# Designing a minibinder against a Kwoniella DUF4267 domain-containing protein

Target, the DUF4267 domain-containing protein from Kwoniella: MSSFKPVIQGFTPVIGLALVGSGAYGIFKPLNMAHIFGILNAGEPEVLFYPGLAGRNLAAGIAVLSLSYQRQYKPLGTFLLSWMIVGFVDTWICLTNPKVVNTWIHVMNTCILAVVAPGLLDWW

Starting minibinder: MTKREKVIKAAMELLEKSIKEGNIFNAIIAIMVLFFMIVGNGGSLSDEELDEIEEDLKELLKQ

Predicted complex (target, then binder):
Amino acid sequence: MSSFKPVIQGFTPVIGLALVGSGAYGIFKPLNMAHIFGILNAGEPEVLFYPGLAGRNLAAGIAVLSLSYQRQYKPLGTFLLSWMIVGFVDTWICLTNPKVVNTWIHVMNTCILAVVAPGLLDWW
Amino acid sequence: MTKREKVIKAAMELLEKSIKEGNIFNAIIAIMVLFFMIVGNGGSLSDEELDEIEEDLKELLKQ
């Protein structure tokens, strides 16, 4: 099924831009991003930690865009495969904490990585 | 039909079948192909690449 490689490779900038966008927005508007994540009752004290999380998304997004620009798709696939841990943990947070919503967003993001990362690594 | 249109048609058929069967993997592939062909850089693909994508979509439809 290698004919899908141009499609998968072309989608990697979308992933990078989503991470950069959410990361940058979470640094400057952390309460708004906490609500998008699903923490609807978060206040300013509760979201003080969120800019650190958002900074990690920004860094990951830059790495994805850089590796995609360099056409380093094998290293990118490895990175995105490991990034699936973020998807699993975020989903676990939503499933184990009744105050957190938007579980479907985290599940869908994880499923996207589960298709893209193995595809970049030639597993399918 | 153009080769681009053939790819889009096959991807739409795969999406419909995948939703009916609950095949999440194939549904994501179909959506990514549709996005790439309609919104993305589908025009950059050669006729050979489009033929290969169409053939692989049809292979997934047979499963």

Nothing here was measured; all structures and outcomes are computed predictions.

## Design 1: M32I

M32I replaced a flexible methionine in the binder's second helix with a shorter, branched isoleucine. The starting design had no reliably modelled position on the target, so M32 had no identifiable partners.

The edit was predicted to be unfavorable for binding. The variant could not be placed reliably either, leaving no contacts to explain the result. The starting design remained the running best.

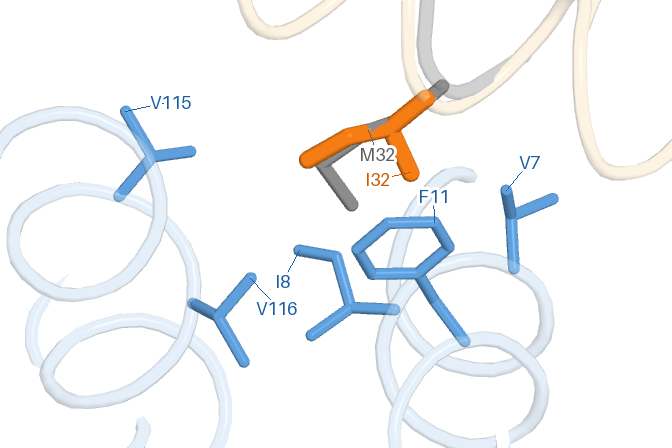
Binder edit M32I, with the old side chain in gray, the new one in orange, and target residues V7, I8, F11, V115 and V116 in blue. Throughout, dashed lines are the polar contacts of just the one model drawn; a bond that most other predictions lack is treated as absent in the text.

## Design 2: L45D+Q63I

L45D put a negative charge in a binder loop, and Q63I made the binder's C-terminal residue hydrophobic. Neither original residue had a defined target contact.

This binder was predicted to bind more weakly than the running best. Its placement stayed uncertain, and the effects of the two edits could not be separated. Both were dropped.

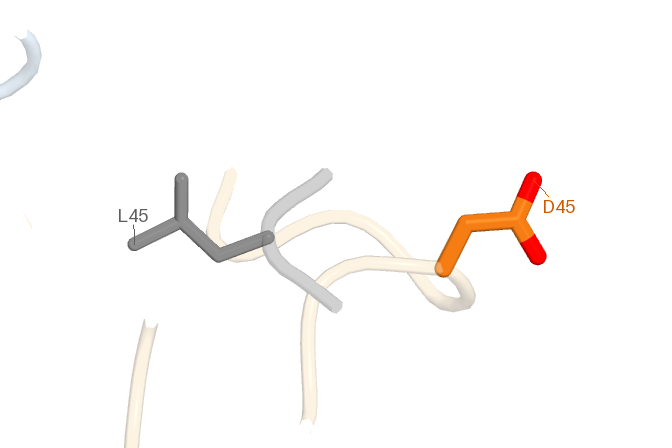
Binder edit L45D, with the old binder overlaid on the new pose and no target residue near enough to draw.

## Design 3: M32F

M32F introduced an aromatic ring into the binder's second helix, where the methionine's partners were still unknown.

With M32F in place, predicted binding fell. No dependable complex emerged, so the structure offered no explanation, and the methionine was retained.

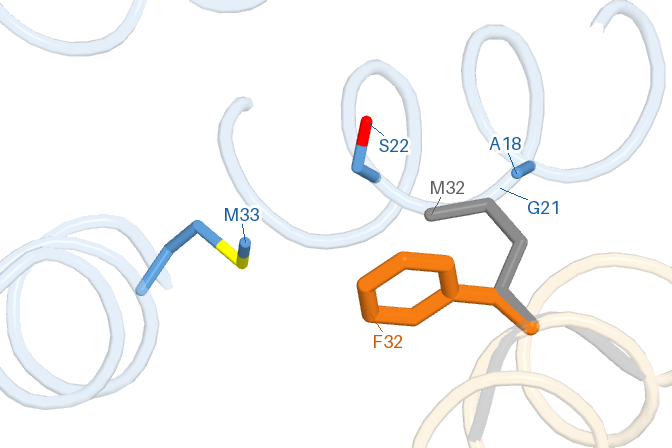
Binder edit M32F near target A18, G21, S22 and M33, with the old binder overlaid on the new pose.

## Design 4: I53E

I53E exchanged a hydrophobic residue in the binder's third helix for a charged glutamate. No target contacts could be assigned to I53.

The computed outcome for binding was a decline, again without a settled binding orientation. A charge may have been poorly tolerated here, though no contacts supported that inference. The starting design stayed the running best.

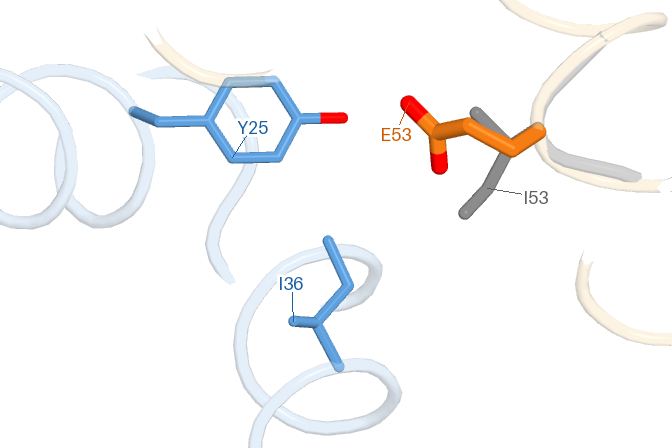
Binder edit I53E near target Y25 and I36, with the old binder superimposed on the new pose.

## Design 5: I53L

I53L kept the size and hydrophobicity of binder I53, which had no established partners, but moved its branch point one carbon away from the backbone.

The edit was predicted to be favorable for binding. A well-defined complex appeared, with L53 resting against target S3 and F4. Leucine generally suits helices better than isoleucine, and its shape may also have fitted better beside the target's aromatic ring. This design became the running best.

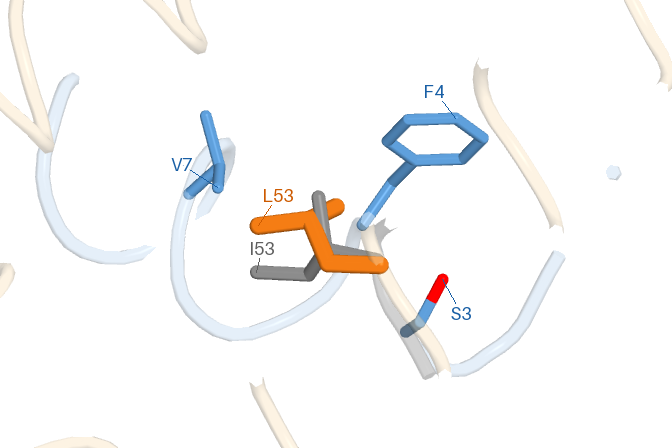
Binder edit I53L beside target S3, F4 and V7.

## Design 6: M32Q

M32Q placed a polar amide on a side chain of about methionine's length. In the running best, binder M32 lay against target F11 and V116.

This binder was expected to bind far more weakly than the running best, and it lost its defined position on the target. The likely reason was that those nonpolar side chains could not replace the hydrogen bonds an amide gives up on leaving water. The edit was discarded.

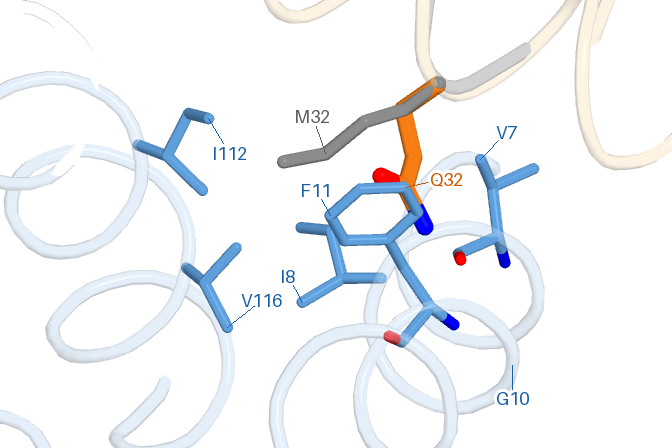
Binder edit M32Q among target V7, I8, G10, F11, I112 and V116, with the variant overlaid on the earlier design's pose.

## Design 7: L45K

L45K put a long, positively charged lysine into the loop between the binder's second and third helices. L45 had only grazed target P6.

With L45K in place, predicted binding fell sharply, and the complex became uncertain. So light a contact hardly explained so large a loss. The leucine may instead have supported the binder's own fold, an inference also compatible with the decline for L45D+Q63I. L45 was retained.

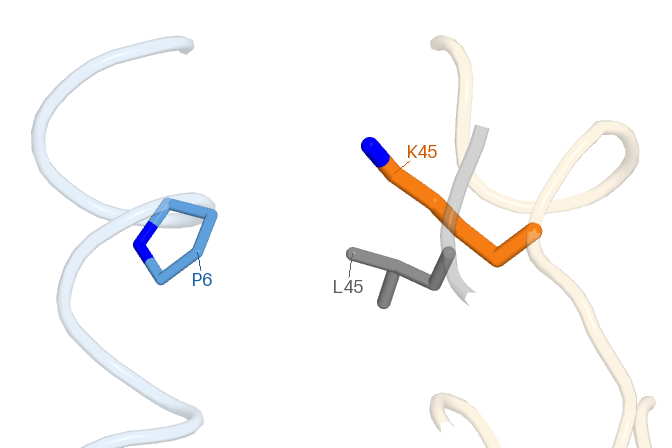
Binder edit L45K next to target P6.

## Design 8: L53Q

L53Q substituted glutamine for the third-helix leucine that touched target S3 and F4.

The modelled outcome for binding was a decline. Binder Q53 kept both contacts and even added a hydrogen bond to the backbone of target S3. That bond probably did not repay the cost of removing water from the amide and losing leucine's nonpolar surface. An extra hydrogen bond was thus no guarantee of a better design, and L53 stayed.

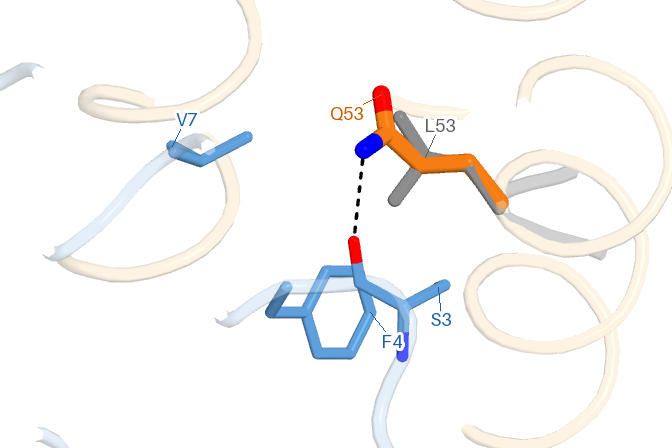
Binder edit L53Q beside target S3, F4 and V7.

## Design 9: F25K

F25K replaced an aromatic residue near the start of the binder's second helix with lysine. The ring had packed against target V115 and W124.

The edit was predicted to be strongly unfavorable for binding, and the binder could no longer be placed with confidence. Lysine presumably could not reproduce the broad, nonpolar face that phenylalanine offered to valine and tryptophan, and it brought a charge to that patch. The running best kept F25.

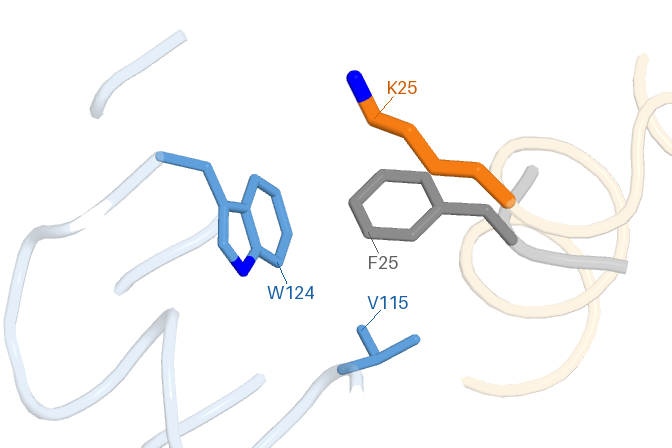
Binder edit F25K beside target V115 and W124.

## Design 10: L61K

L61K introduced lysine near the end of the binder's third helix, where L61 made no persistent contact with the target.

This binder was predicted to bind more strongly than the running best. K61 had no lasting target contact either. Elsewhere, binder F35 gained a contact with target F11, while binder I28 lost one with target I112. Lysine may have suited an exposed position and subtly shifted the helices, but any such effect was indirect. L61K was carried forward alongside I53L.

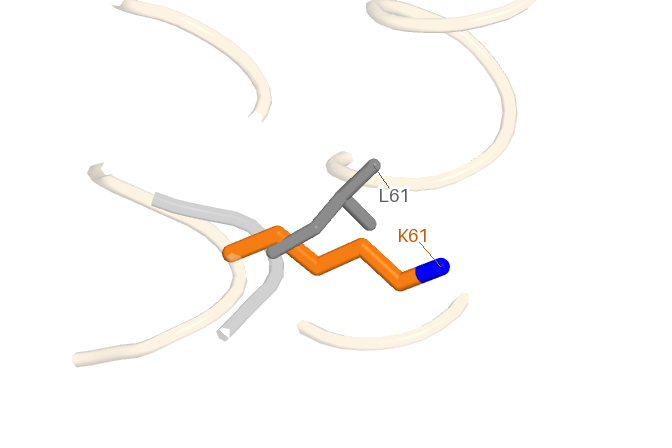
Binder edit L61K, with no target residue close enough to be shown.

## Design 11: M32I

M32I was now made in a binder carrying I53L+L61K. Here binder M32 touched target I8, F11 and V116.

With M32I in place, computed binding fell steeply, and no reliable arrangement of the two proteins remained. Hydrophobicity alone was evidently insufficient. In this background, the shorter and stiffer isoleucine may have been unable to span the surface that methionine reached. The running best was unchanged.

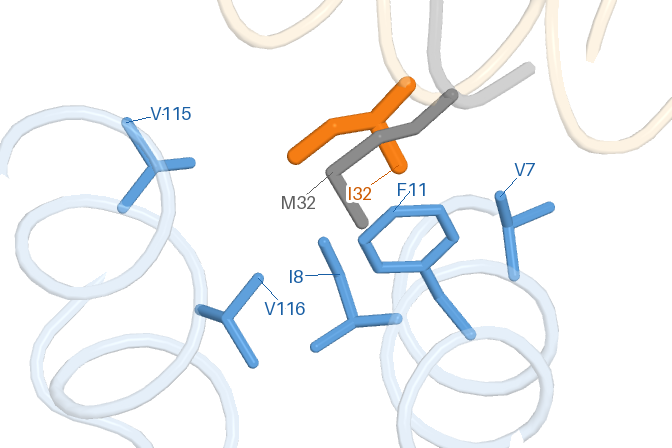
Binder edit M32I among target V7, I8, F11, V115 and V116.

## Design 12: F36D

F36D exchanged a large aromatic residue in the binder's second helix for a small, negatively charged one. F36 had rested on target P6 and V7.

The predicted outcome for binding was an improvement. D36 touched only target V7. Binder I28 regained target I112, while binder M32 lost target I8 and binder L45 lost target P6.

Aspartate formed no identified salt bridge or hydrogen bond with the target, so the gain may have come from removing bulk and letting the helix settle differently. F36D joined the running best.

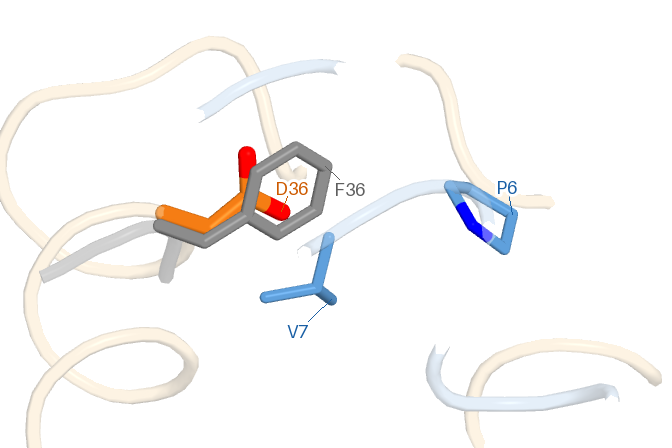
Binder edit F36D next to target P6 and V7.

## Design 13: I29L

I29L changed the branching of a residue in the binder's second helix that contacted target F4 and W124.

The edit was modelled as favorable for binding. L29 kept both aromatic partners, and binder M32 recovered its contact with target I8. As at binder position 53, leucine's shape or its preference for helices probably improved the fit without adding volume. The edit was carried forward.

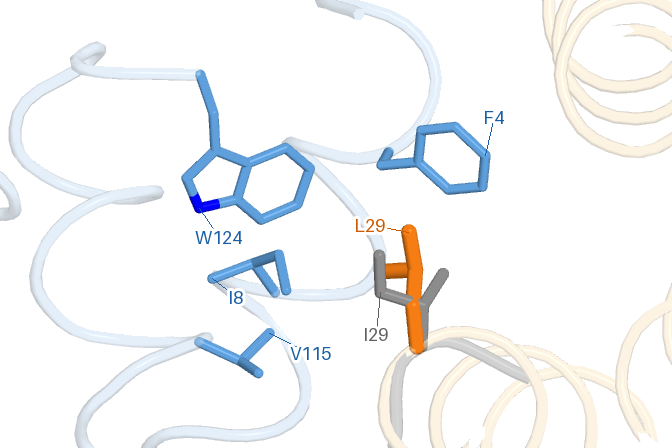
Binder edit I29L among target F4, I8, V115 and W124.

## Design 14: L60F

L60F enlarged a residue in the binder's third helix that lay against target M1 and F4.

This binder was predicted to bind about as strongly as the running best. F60 still touched target F4 but no longer reached target M1. The position seemed to tolerate a ring without benefiting from it, and L60 was kept.

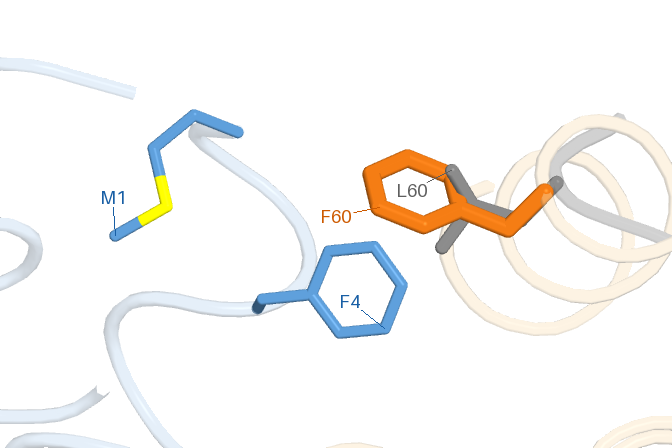
Binder edit L60F beside target M1 and F4.

## Design 15: L57F

L57F made the same substitution about one helical turn earlier, where binder L57 touched target F4.

With L57F in place, expected binding fell. F57 remained against target F4, but binder I28 lost its contact with target M108. The larger ring may have nudged the neighboring helix, disturbing another part of the interface. The edit was not kept.

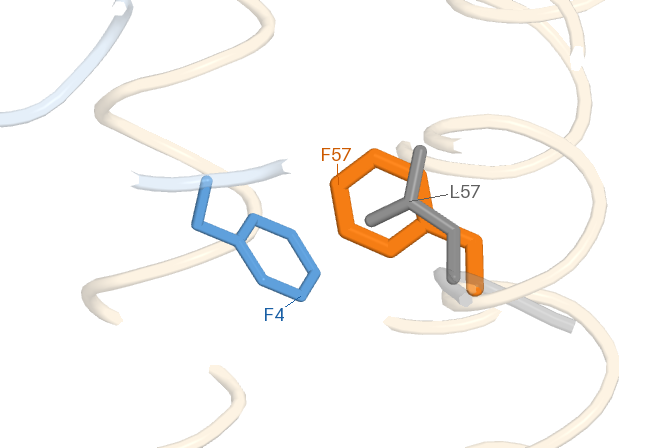
Binder edit L57F next to target F4.

## Design 16: L29F

L29F placed an aromatic ring at the second-helix position where leucine met target F4 and W124.

The computed outcome for binding was a large decline, and the binder's placement became unreliable. Although aromatic rings can pack well together, this site probably had room for leucine or isoleucine but not for a bigger, rigid ring. L29 stayed in the running best.

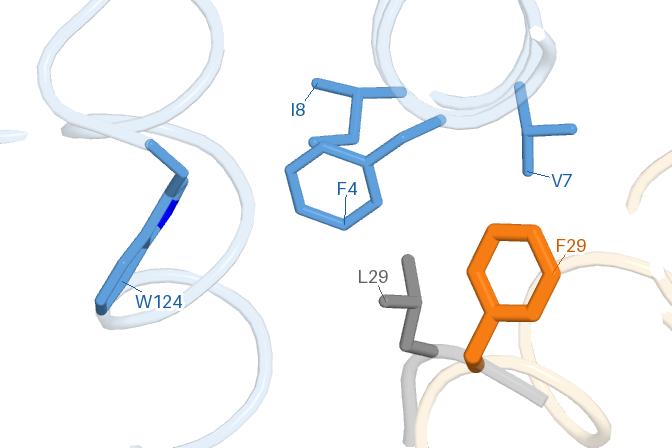
Binder edit L29F among target F4, V7, I8 and W124.

## Design 17: M32I+G40R

M32I+G40R changed two residues in the binder's second helix. M32 had contacted target I8, F11 and V116, whereas G40 had no consistent partner.

The pair was predicted to be favorable for binding, and this design became the running best. Binder I32 kept target I8 and F11 and traded target V116 for V7, while binder R40 reached target G10.

Arginine may have steadied the helix relative to glycine while covering more target surface. Alternatively, F36D and I29L, both acquired since design 11, may have reshaped the site to accept isoleucine. Neither new edit was tested alone in this background, so neither could be given the credit.

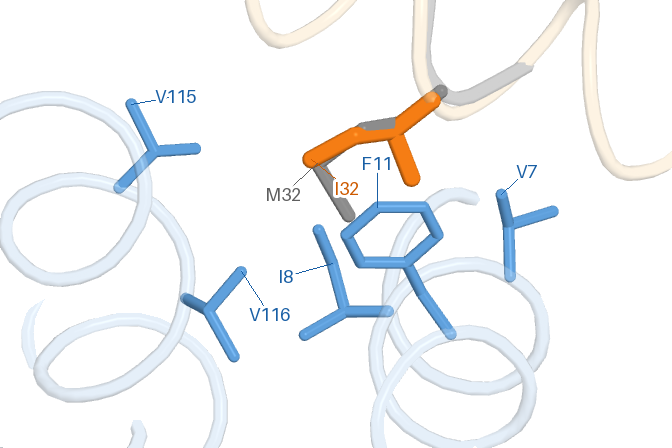
Binder edit M32I with target V7, I8, F11, V115 and V116.

## The resulting binder

Design 17 was the best overall, with this sequence: MTKREKVIKAAMELLEKSIKEGNIFNAILAIIVLFDMIVRNGGSLSDEELDELEEDLKELKKQ

It carried I29L+M32I+F36D+G40R+I53L+L61K and was predicted to bind far better than the starting design, through a confidently modelled interface.

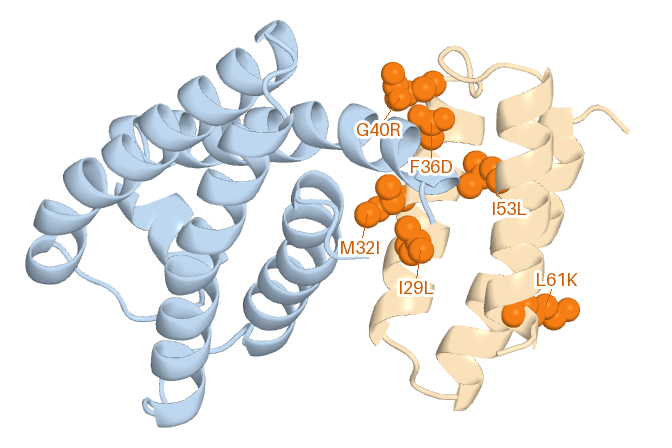
The whole final complex, with the target in pale blue, the binder in pale orange, and side chains that differ from the start as orange spheres.

## What this target wants from a binder

The predictions favored a largely hydrophobic face built from the binder's second and third helices. On the second helix, I24 and I28 met target C111, with I28 also covering target M108, I112 and V115. Binder F25 lay on target V115 and W124, where its ring was strongly preferred to lysine. Binder position 29 did best with leucine against target F4 and W124.

Further along, binder I32, V33 and F35 together covered target F4, V7, I8, F11 and V14. Position 32 favored a nonpolar, nonaromatic side chain: methionine, or isoleucine only in the final combination that included R40. At binder position 36, the small aspartate was preferred to phenylalanine.

On the third helix, binder L53, D56, L57 and L60 gathered around target F4, and D56 hydrogen-bonded to target S3. Leucine was favored at positions 53 and 57, while position 60 also accepted phenylalanine. Lysine was favored over leucine at position 61, outside the contact surface.

The predictions argued against polar or charged replacements at binder positions 25, 32, 45 and 53, and against phenylalanine at 29, 32 and 57. They favored matching side-chain shape to the target over simply adding bulk, and judging each edit in the context of the residues around it.